# Binding the helices and loops of an MmcQ/YjbR family protein

The surface covered by the binder consists of the target's C-terminal helix and an adjoining stretch of helix and loop near its N-terminus. The target is an MmcQ/YjbR family DNA-binding protein from the Terrabacteria group, and the binder is a helical minibinder of 78 residues.

Target sequence: MTNTDDVERIALSFPETVHEDTGFRVRQKGFCWYYAEKVPGQKGRTLHDDVLAIRVANEDEKQALIAADPTKFFTDDHYRGFPAILVRLPALDTVELAELIEDAWRIQAPKTLVKAFDLARTLS

Starting binder: DDDDDDDDDGESTEQEREFFRNQYERLKELVEAEGLELDEEMLEAIRAVVAHRMRHYYIERGYEKEDIEEEVARLFAQ

The two are predicted to dock like this:
């Protein structure tokens, strides 16, 4: 079971990451953000801090995640064709969440930053 | 404790800056060992990674954000 504290700790463990508004960005590219639902008949959007949108590689990966576990993963009409998966934080553990957030950071971060980060893991 | 920090502030801080400067130099060596160029984009990435590691080192030790950023700014100034 994960929550917003787990998201913040994991996302900020990656270099050049900032928390702005309801999401996390690396060099101004968002890689995960809390779900803002458009509710019919309501002005604005309703924020769900127990649902995280996470950047994925492509639509095929999104559909594979949903097929593997729809209790954890879903999407909506807003995200049709957009490479992000909606994740129910209470249904995940921290290992799963960390893997998804790291993959999202790697997609959005400059390749040079990713290379430097990976090499730095070999330092004592 | 604050007294431990005060007692070692000058020497401890300089040793910590030297440690992270050494990480910067070691990371440059690793990049070159991979056959990659140390152009300005790569050097900026290396600096960003080392600064990030230094920030987390001080965050774990309870430093305030403003003090952390001051120390990070001094990392590559000398």
């Amino acid at each position: 079971m994960t929550n917003t504290d787990d998201v913040e700790r994991i996302a900020l463990s990656f270099p050049e990451t900032v928390h702005e508004d309801t999401g996390f960005r690396v060099r101004q590219k968002g890689f995960c953000w809390y779900y803002a639902e458009k509710v019919p008949g309501q002005k604005g959007r309703t924020l769900h801090d127990d649902v995280l949108a996470i950047r994925v590689a492509n639509e095929d990966e999104k559909q594979a995640l949903i097929a593997a576990d729809p209790t954890k993963f879903f999407t909506d009409d807003h995200y049709r064709g957009f490479p992000a998966i909606l994740v129910r934080l209470p249904a995940l553990d921290t290992v799963e969440l960390a893997e998804l957030i790291e993959d999202a950071w790697r997609i959005q971060a400059p390749k040079t930053l990713v290379k430097a980060f990976d090499l730095a893991r070999t330092l004592s | 404790d604050d007294d431990d920090d005060d007692d070692d502030d000058g020497e401890s801080t300089e040793q910590e800056r030297e440690f992270f400067r050494n990480q910067y130099e070691r990371l440059k060596e690793l990049v070159e060992a991979e056959g990659l160029e140390l152009d300005e984009e790569m050097l900026e990435a290396i600096r960003a990674v080392v600064a990030h590691r230094m920030r987390h080192y001080y965050i774990e030790r309870g430093y305030e954000k403003e003090d952390i950023e001051e120390e990070v700014a001094r990392l590559f100034a000398q």

All structures here are predicted, and the effect of each change is computed rather than measured. Each design is made from the running best, initially the starting binder, and compared with it.

## 1. Leu30 to Met and Ala45 to Ile

Changing binder Leu30 to Met and Ala45 to Ile lowers predicted affinity, so neither is kept. Met30, in the first helix, touches target Leu119 and Leu123 as leucine does. Ile45, in the second, reaches target Leu113 as well as Thr112. Meanwhile, binder Glu41 loses its hydrogen bond and packing with target Thr112, and binder His56 loses its hydrogen bond to target Leu12. Neither change can be blamed alone.

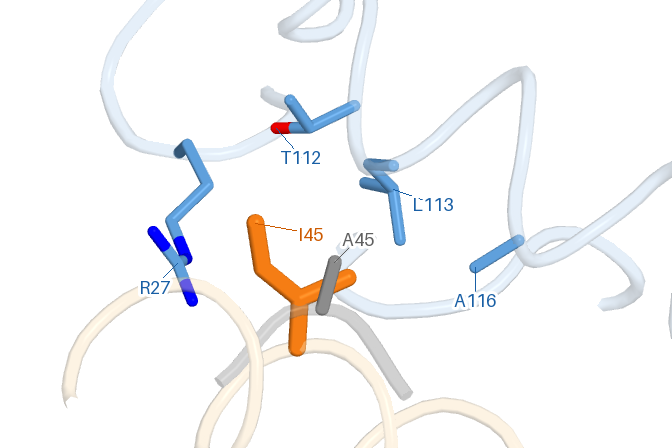
Ala45 to Ile, with the old side chain gray, the new one orange, and target Arg27, Thr112, Leu113 and Ala116 blue. These views use one predicted model apiece and draw its polar contacts as dashes; the discussion ignores those that don't recur across predictions.

## 2. Val72 to Ile

Binder Val72 to Ile leaves predicted affinity about the same, and valine stays. Neither side chain at this third-helix position makes steady contact with the target, so the extra carbon probably adds nothing to the interface.

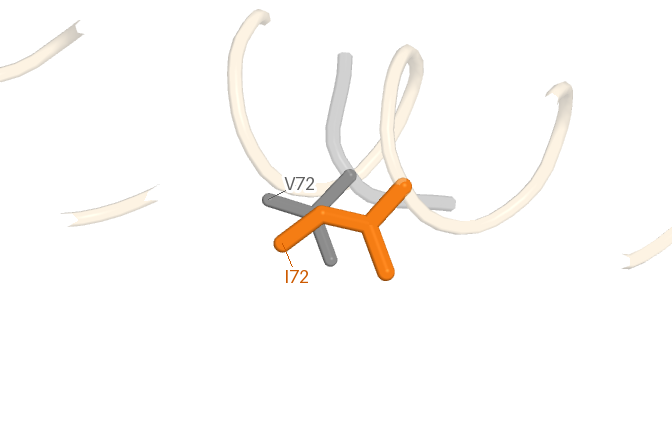
Val72 to Ile, with no target residue close enough to draw.

## 3. His52 to Phe

The calculation is indifferent to binder His52 to Phe, and histidine stays. From the second helix, His52 lies against target Ser13, Phe14 and Pro15 and hydrogen-bonds to the Ser13 backbone. Phenylalanine covers the same residues without that bond, which suggests that the flat ring matters more than its polar atoms.

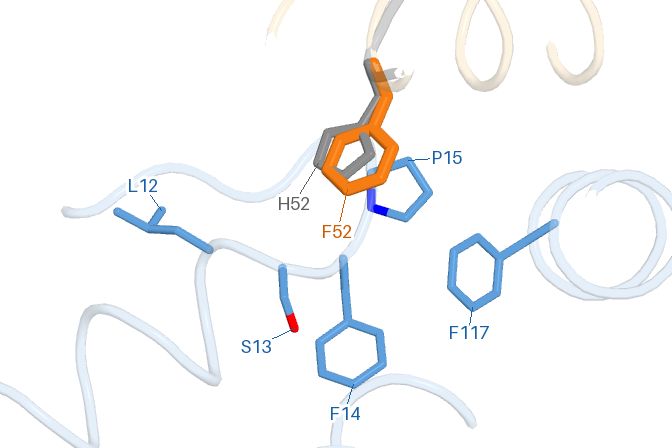
His52 to Phe beside target Ser13, Phe14 and Pro15.

## 4. Ala48 to Glu

Binder Ala48 to Glu is disfavored by the calculation and dropped. Alanine, in the second helix, rests against target Glu16. Glutamate forms a salt bridge with target Arg27, but also brings its negative charge close to that of Glu16. The repulsion plausibly outweighs the attraction.

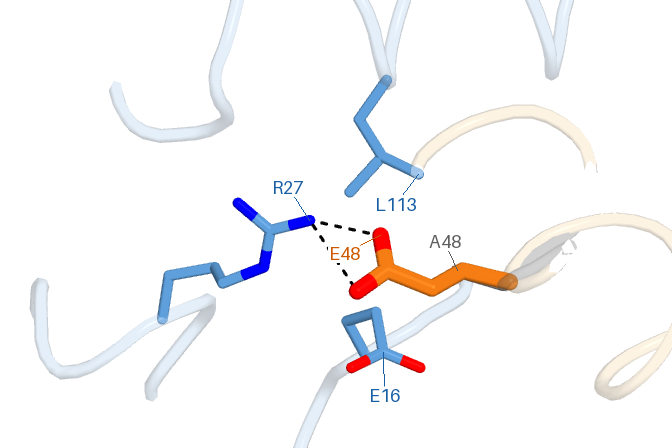
Ala48 to Glu with target Glu16, Arg27 and Leu113.

## 5. His56 to Met

With binder His56 changed to Met, predicted affinity is higher, and this design becomes the running best. Histidine, in the second helix, hydrogen-bonds to the backbone of target Leu12, whereas methionine leans on target Ser13. A hydrogen bond at the rim of an interface competes with water, so flexible nonpolar contact may be worth more here.

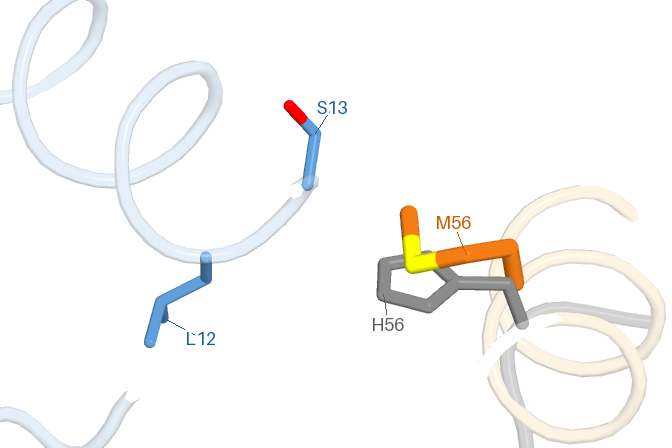
His56 to Met near target Leu12 and Ser13.

## 6. Arg26 to Tyr and Val49 to Leu

Together, binder Arg26 to Tyr and Val49 to Leu give far lower predicted affinity, and both are discarded. Tyr26, in the first helix, touches target Leu123 as arginine does. Val49, in the second, sits on target Ala116 and Phe117, and leucine extends this to Pro15 and Ala120.

Target Leu123 now meets binder Leu27 and Arg53 in place of Leu30, and binder Glu34 loses its salt bridge and packing with target Lys115. Extra bulk at the centre may shift the helices, though the effect of Tyr26 cannot be separated out.

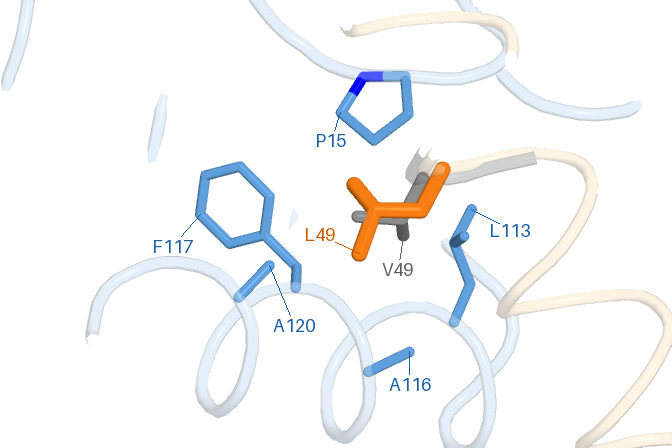
Val49 to Leu among target Pro15, Ala116, Phe117 and Ala120.

## 7. Arg53 to Phe

The calculation favors binder Arg53 to Phe, which joins Met56 in the running best. Arginine, in the second helix, touches target Ala120 and hydrogen-bonds to its backbone. Phenylalanine gives up that bond but lies against both Ala120 and Phe117 of the target. An aromatic ring seems to suit this nonpolar patch better than a charged group does, even though binder Glu34 loses its packing against target Lys115.

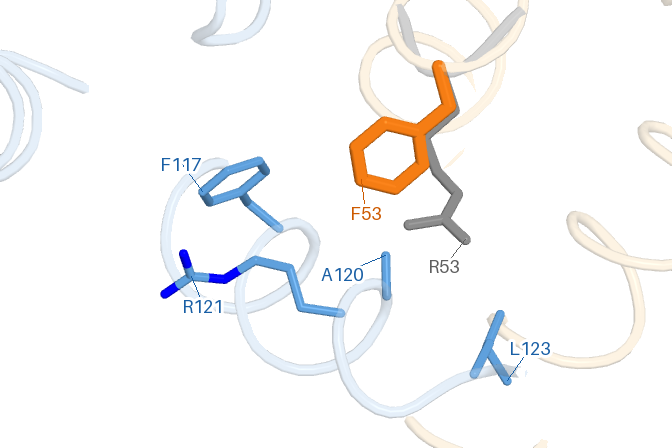
Arg53 to Phe with target Phe117, Ala120, Arg121 and Leu123.

## 8. Asp8 to Gly

Predicted affinity is essentially unchanged by binder Asp8 to Gly, which is not adopted. The position lies in the binder's acidic N-terminal stretch, and neither residue has a steady partner on the target.

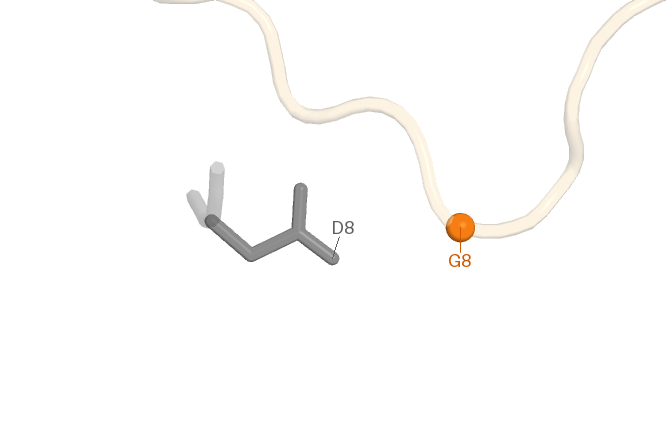
Asp8 to Gly, with the old binder laid onto the new pose and no target residue near enough to draw.

## 9. Met56 to Thr

Binder Met56 to Thr lowers predicted affinity, so methionine remains. In the running best, Met56 only brushes target Leu12 and Ser13, and threonine has no steady contact at all. Binder Ala45 also loses touch with target Leu113. The short, branched side chain probably lacks the reach this position needs.

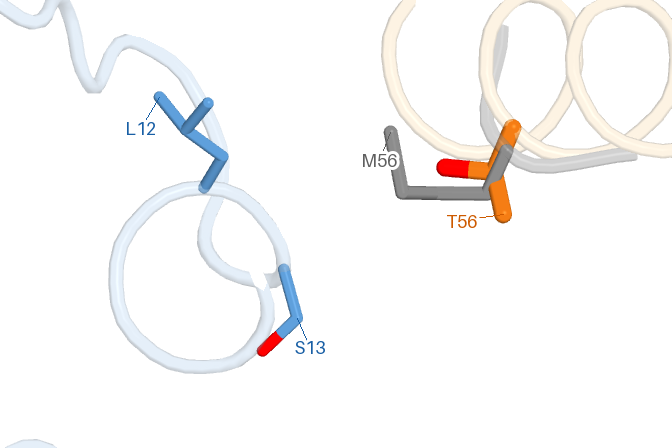
Met56 to Thr with target Leu12 and Ser13.

## 10. Glu29 to Arg and Ala45 to Glu

The pairing of binder Glu29 to Arg with Ala45 to Glu is favored by the calculation, and both enter the running best. Position 29, in the first helix, has no steady target contact before or after. Glu45 keeps alanine's contacts with target Thr112 and Leu113 and adds a salt bridge to target Arg27, without the close like charge seen for binder Glu48. That bridge is a tempting explanation, but this design does not isolate it.

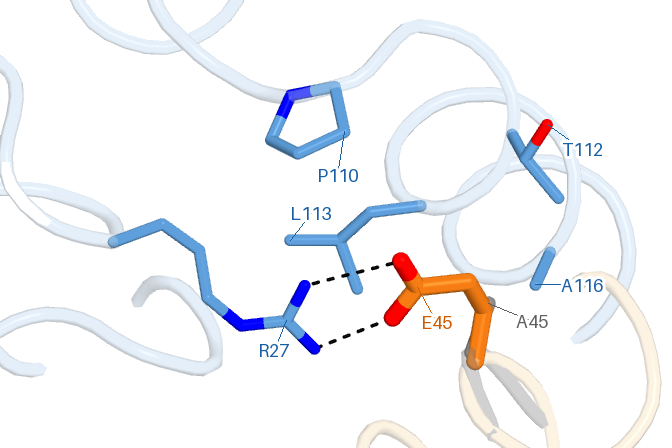
Ala45 to Glu with target Arg27, Thr112 and Leu113.

## 11. His52 to Phe

Tried on the updated running best, binder His52 to Phe again leaves predicted affinity level and is not kept. The ring still covers target Ser13, Phe14 and Pro15 without histidine's hydrogen bond, so that bond appears dispensable in both backgrounds.

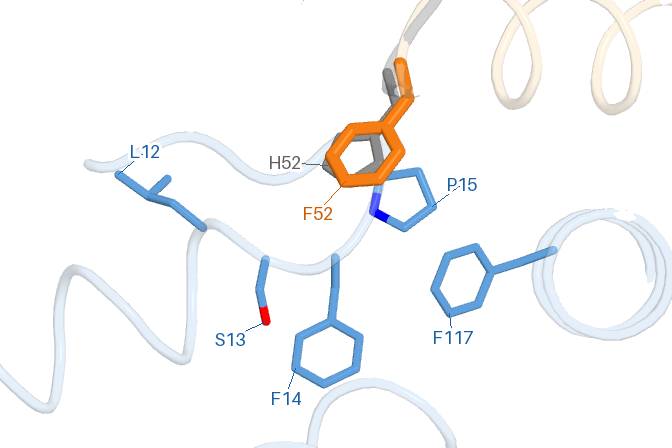
His52 to Phe with target Leu12, Ser13, Phe14, Pro15 and Phe117.

## 12. Met42 to Lys

Predicted affinity is lower for binder Met42 to Lys, and the change is set aside. Both side chains reach target Thr112 from the second helix. Binder Glu41 loses its hydrogen bond and packing with that threonine, while binder Leu27 gains contact with target Ala116. One possible cost is lysine's positive charge, which is expensive to shield from water without an acidic partner.

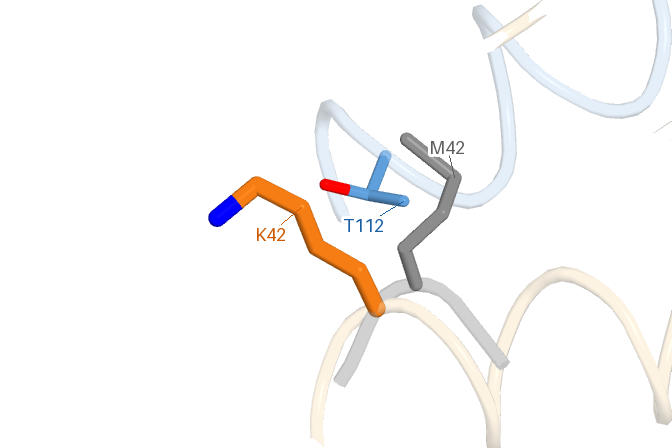
Met42 to Lys beside target Thr112.

## 13. Leu27 to Val and Met42 to Leu

Binder Leu27 to Val with Met42 to Leu is disfavored by the calculation, and neither goes forward. Leu27, in the first helix, spans target Leu119 and Ala120, but valine reaches only Ala120. Leu42 just grazes target Thr112. Binder Glu34 also parts from target Leu119, although binder Val49 gains target Pro15. Thinner packing along the target helix is a likely cause, with each change's share unknown.

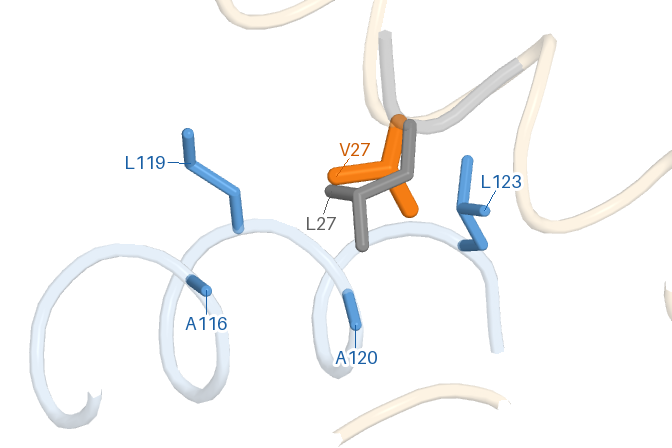
Leu27 to Val facing target Ala116, Leu119, Ala120 and Leu123.

## 14. His52 to Asn

Changing binder His52 to Asn makes predicted affinity far lower, so histidine is retained. Asparagine preserves the hydrogen bond to the backbone of target Ser13 and still touches Pro15, but no longer packs against Ser13 or Phe14. This complements the phenylalanine designs: a ring without the bond is tolerated, while the bond without a ring is not. Ring packing therefore appears to be the main contribution.

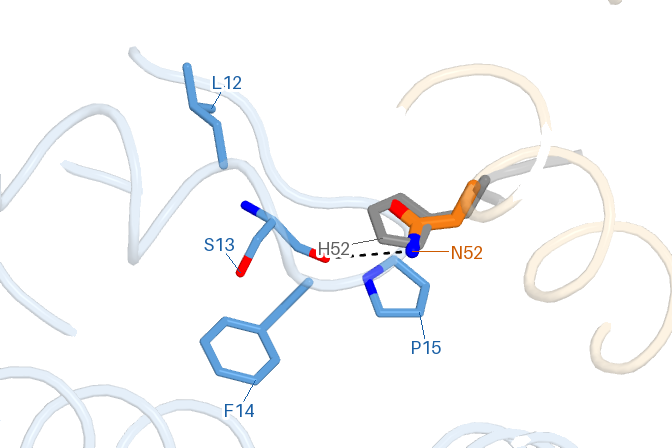
His52 to Asn with target Leu12, Ser13, Phe14 and Pro15.

## 15. Glu45 to Ser

Binder Glu45 to Ser makes no clear difference to predicted affinity, and glutamate stays. Serine loses the salt bridge to target Arg27, but still touches target Thr112 and Leu113 and hydrogen-bonds to Thr112 and the Leu113 backbone. Binder Glu41 loses its own bond to target Thr112, and binder Val49 gains contact with target Pro15. The salt bridge thus looks replaceable, perhaps because local hydrogen bonds compensate.

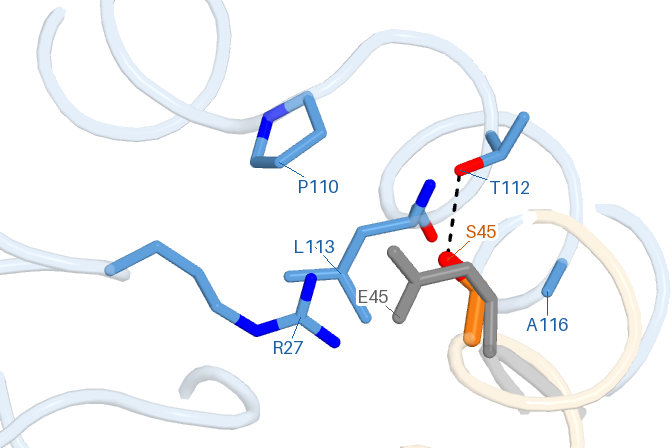
Glu45 to Ser near target Arg27, Thr112 and Leu113.

## 16. Leu27 to Ala

The calculation strongly disfavors binder Leu27 to Ala, and leucine is kept. Alanine loses target Leu119 and only skims Ala120 and Leu123. A new contact between binder Phe53 and target Arg121 does not make up the loss. As a lone change, this supports what the valine design suggests: position 27 needs enough nonpolar length to fill the space between the helices.

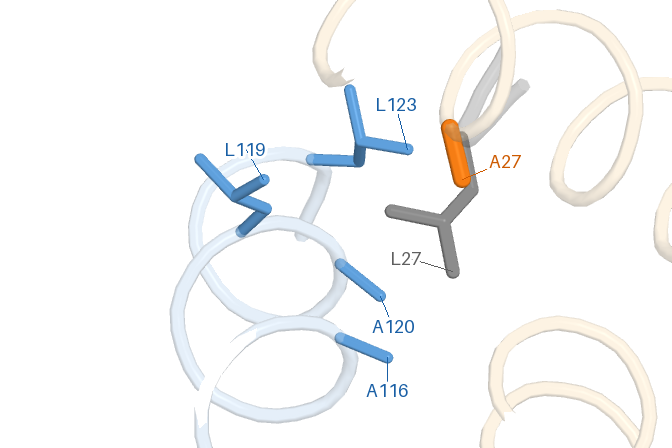
Leu27 to Ala opposite target Ala116, Leu119, Ala120 and Leu123.

## 17. Gln23 to Glu and Leu30 to Val

With binder Gln23 to Glu and Leu30 to Val, predicted affinity is lower, and both are dropped. Gln23, in the first helix, lightly touches target Leu123 and Ser124, while glutamate has no steady contact. Val30 still meets target Leu119 and Leu123, but binder Val31 no longer reaches that Leu119. Either looser packing or the added charge could be responsible.

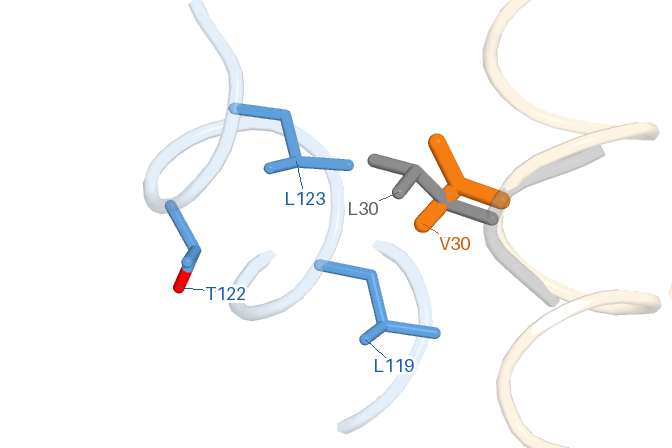
Leu30 to Val with target Leu119, Thr122 and Leu123.

## 18. Ile46 to Tyr

Binder Ile46 to Tyr gives much lower predicted affinity and is rejected. Isoleucine, in the second helix, makes only glancing contact with target Ala116, whereas tyrosine presses against Ala116 and Leu119. Binder Glu34 loses target Leu119, and the hydrogen bond to target Thr112 passes from binder Glu41 to Glu45. The large ring may crowd a space that is already well filled, so new contacts need not mean a better fit.

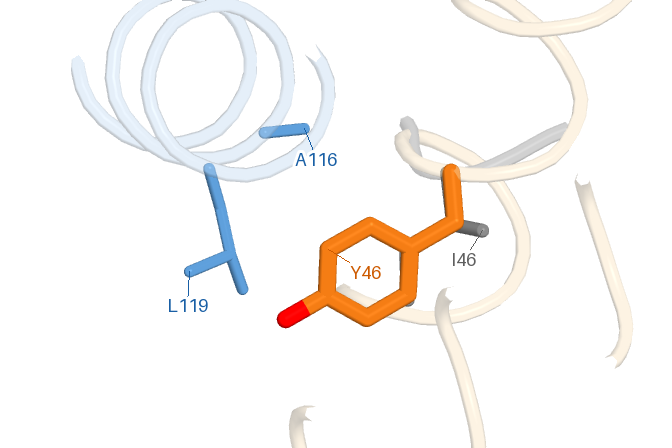
Ile46 to Tyr beside target Ala116 and Leu119.

## 19. Met42 to Thr

Binder Met42 to Thr is neutral in the calculation, and methionine stays. Threonine keeps the contact with target Thr112, while binder Glu41 loses its hydrogen bond and packing there. The same loss accompanies Lys42, so it is unlikely to explain that design's lower predicted affinity by itself, and lysine's charge becomes the more plausible cause.

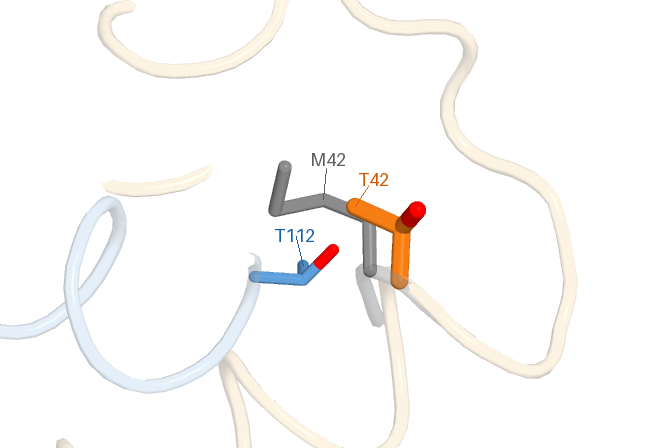
Met42 to Thr next to target Thr112.

## The overall best design

The best design is design 10, which carries Glu29 to Arg, Ala45 to Glu, Arg53 to Phe and His56 to Met. Its predicted affinity is far higher than that of the starting binder, and its interface is modelled with confidence.

Final binder: DDDDDDDDDGESTEQEREFFRNQYERLKRLVEAEGLELDEEMLEEIRAVVAHFMRMYYIERGYEKEDIEEEVARLFAQ

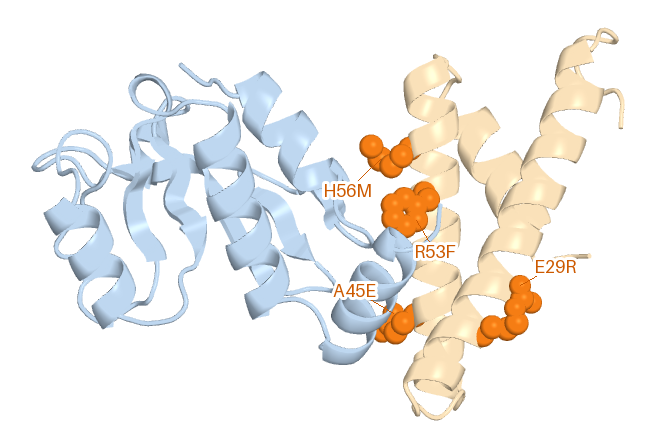
The whole final complex, with the target pale blue, the binder pale orange, and side chains that differ from the start as orange spheres.

## What this target wants from a binder

The predictions favor nonpolar coverage of the target's C-terminal helix. Binder Leu27 on target Leu119 and Ala120 is the clearest case, along with an aromatic ring at binder position 53 against target Phe117 and Ala120. Binder Leu30 and Val49 complete this patch, though their replacements are disfavored only in paired changes.

Near the target's N-terminus, the predictions favor a ring at binder position 52, either His or Phe, over target Ser13, Phe14 and Pro15, and a long, flexible Met at binder position 56. Beside target Thr112 and Leu113, binder position 45 does about equally well with Glu or Ser, each of which finds a polar partner. Binder position 42 accepts uncharged Met or Thr.

The calculation argues against shortening binder Leu27 or Met56, removing the ring at 52, or placing bulky Tyr at 46 or Lys at 42. It also prefers small, neutral Ala to Glu at binder position 48, next to target Glu16. The changes tried away from the interface, at binder positions 8 and 72, bring no predicted gain.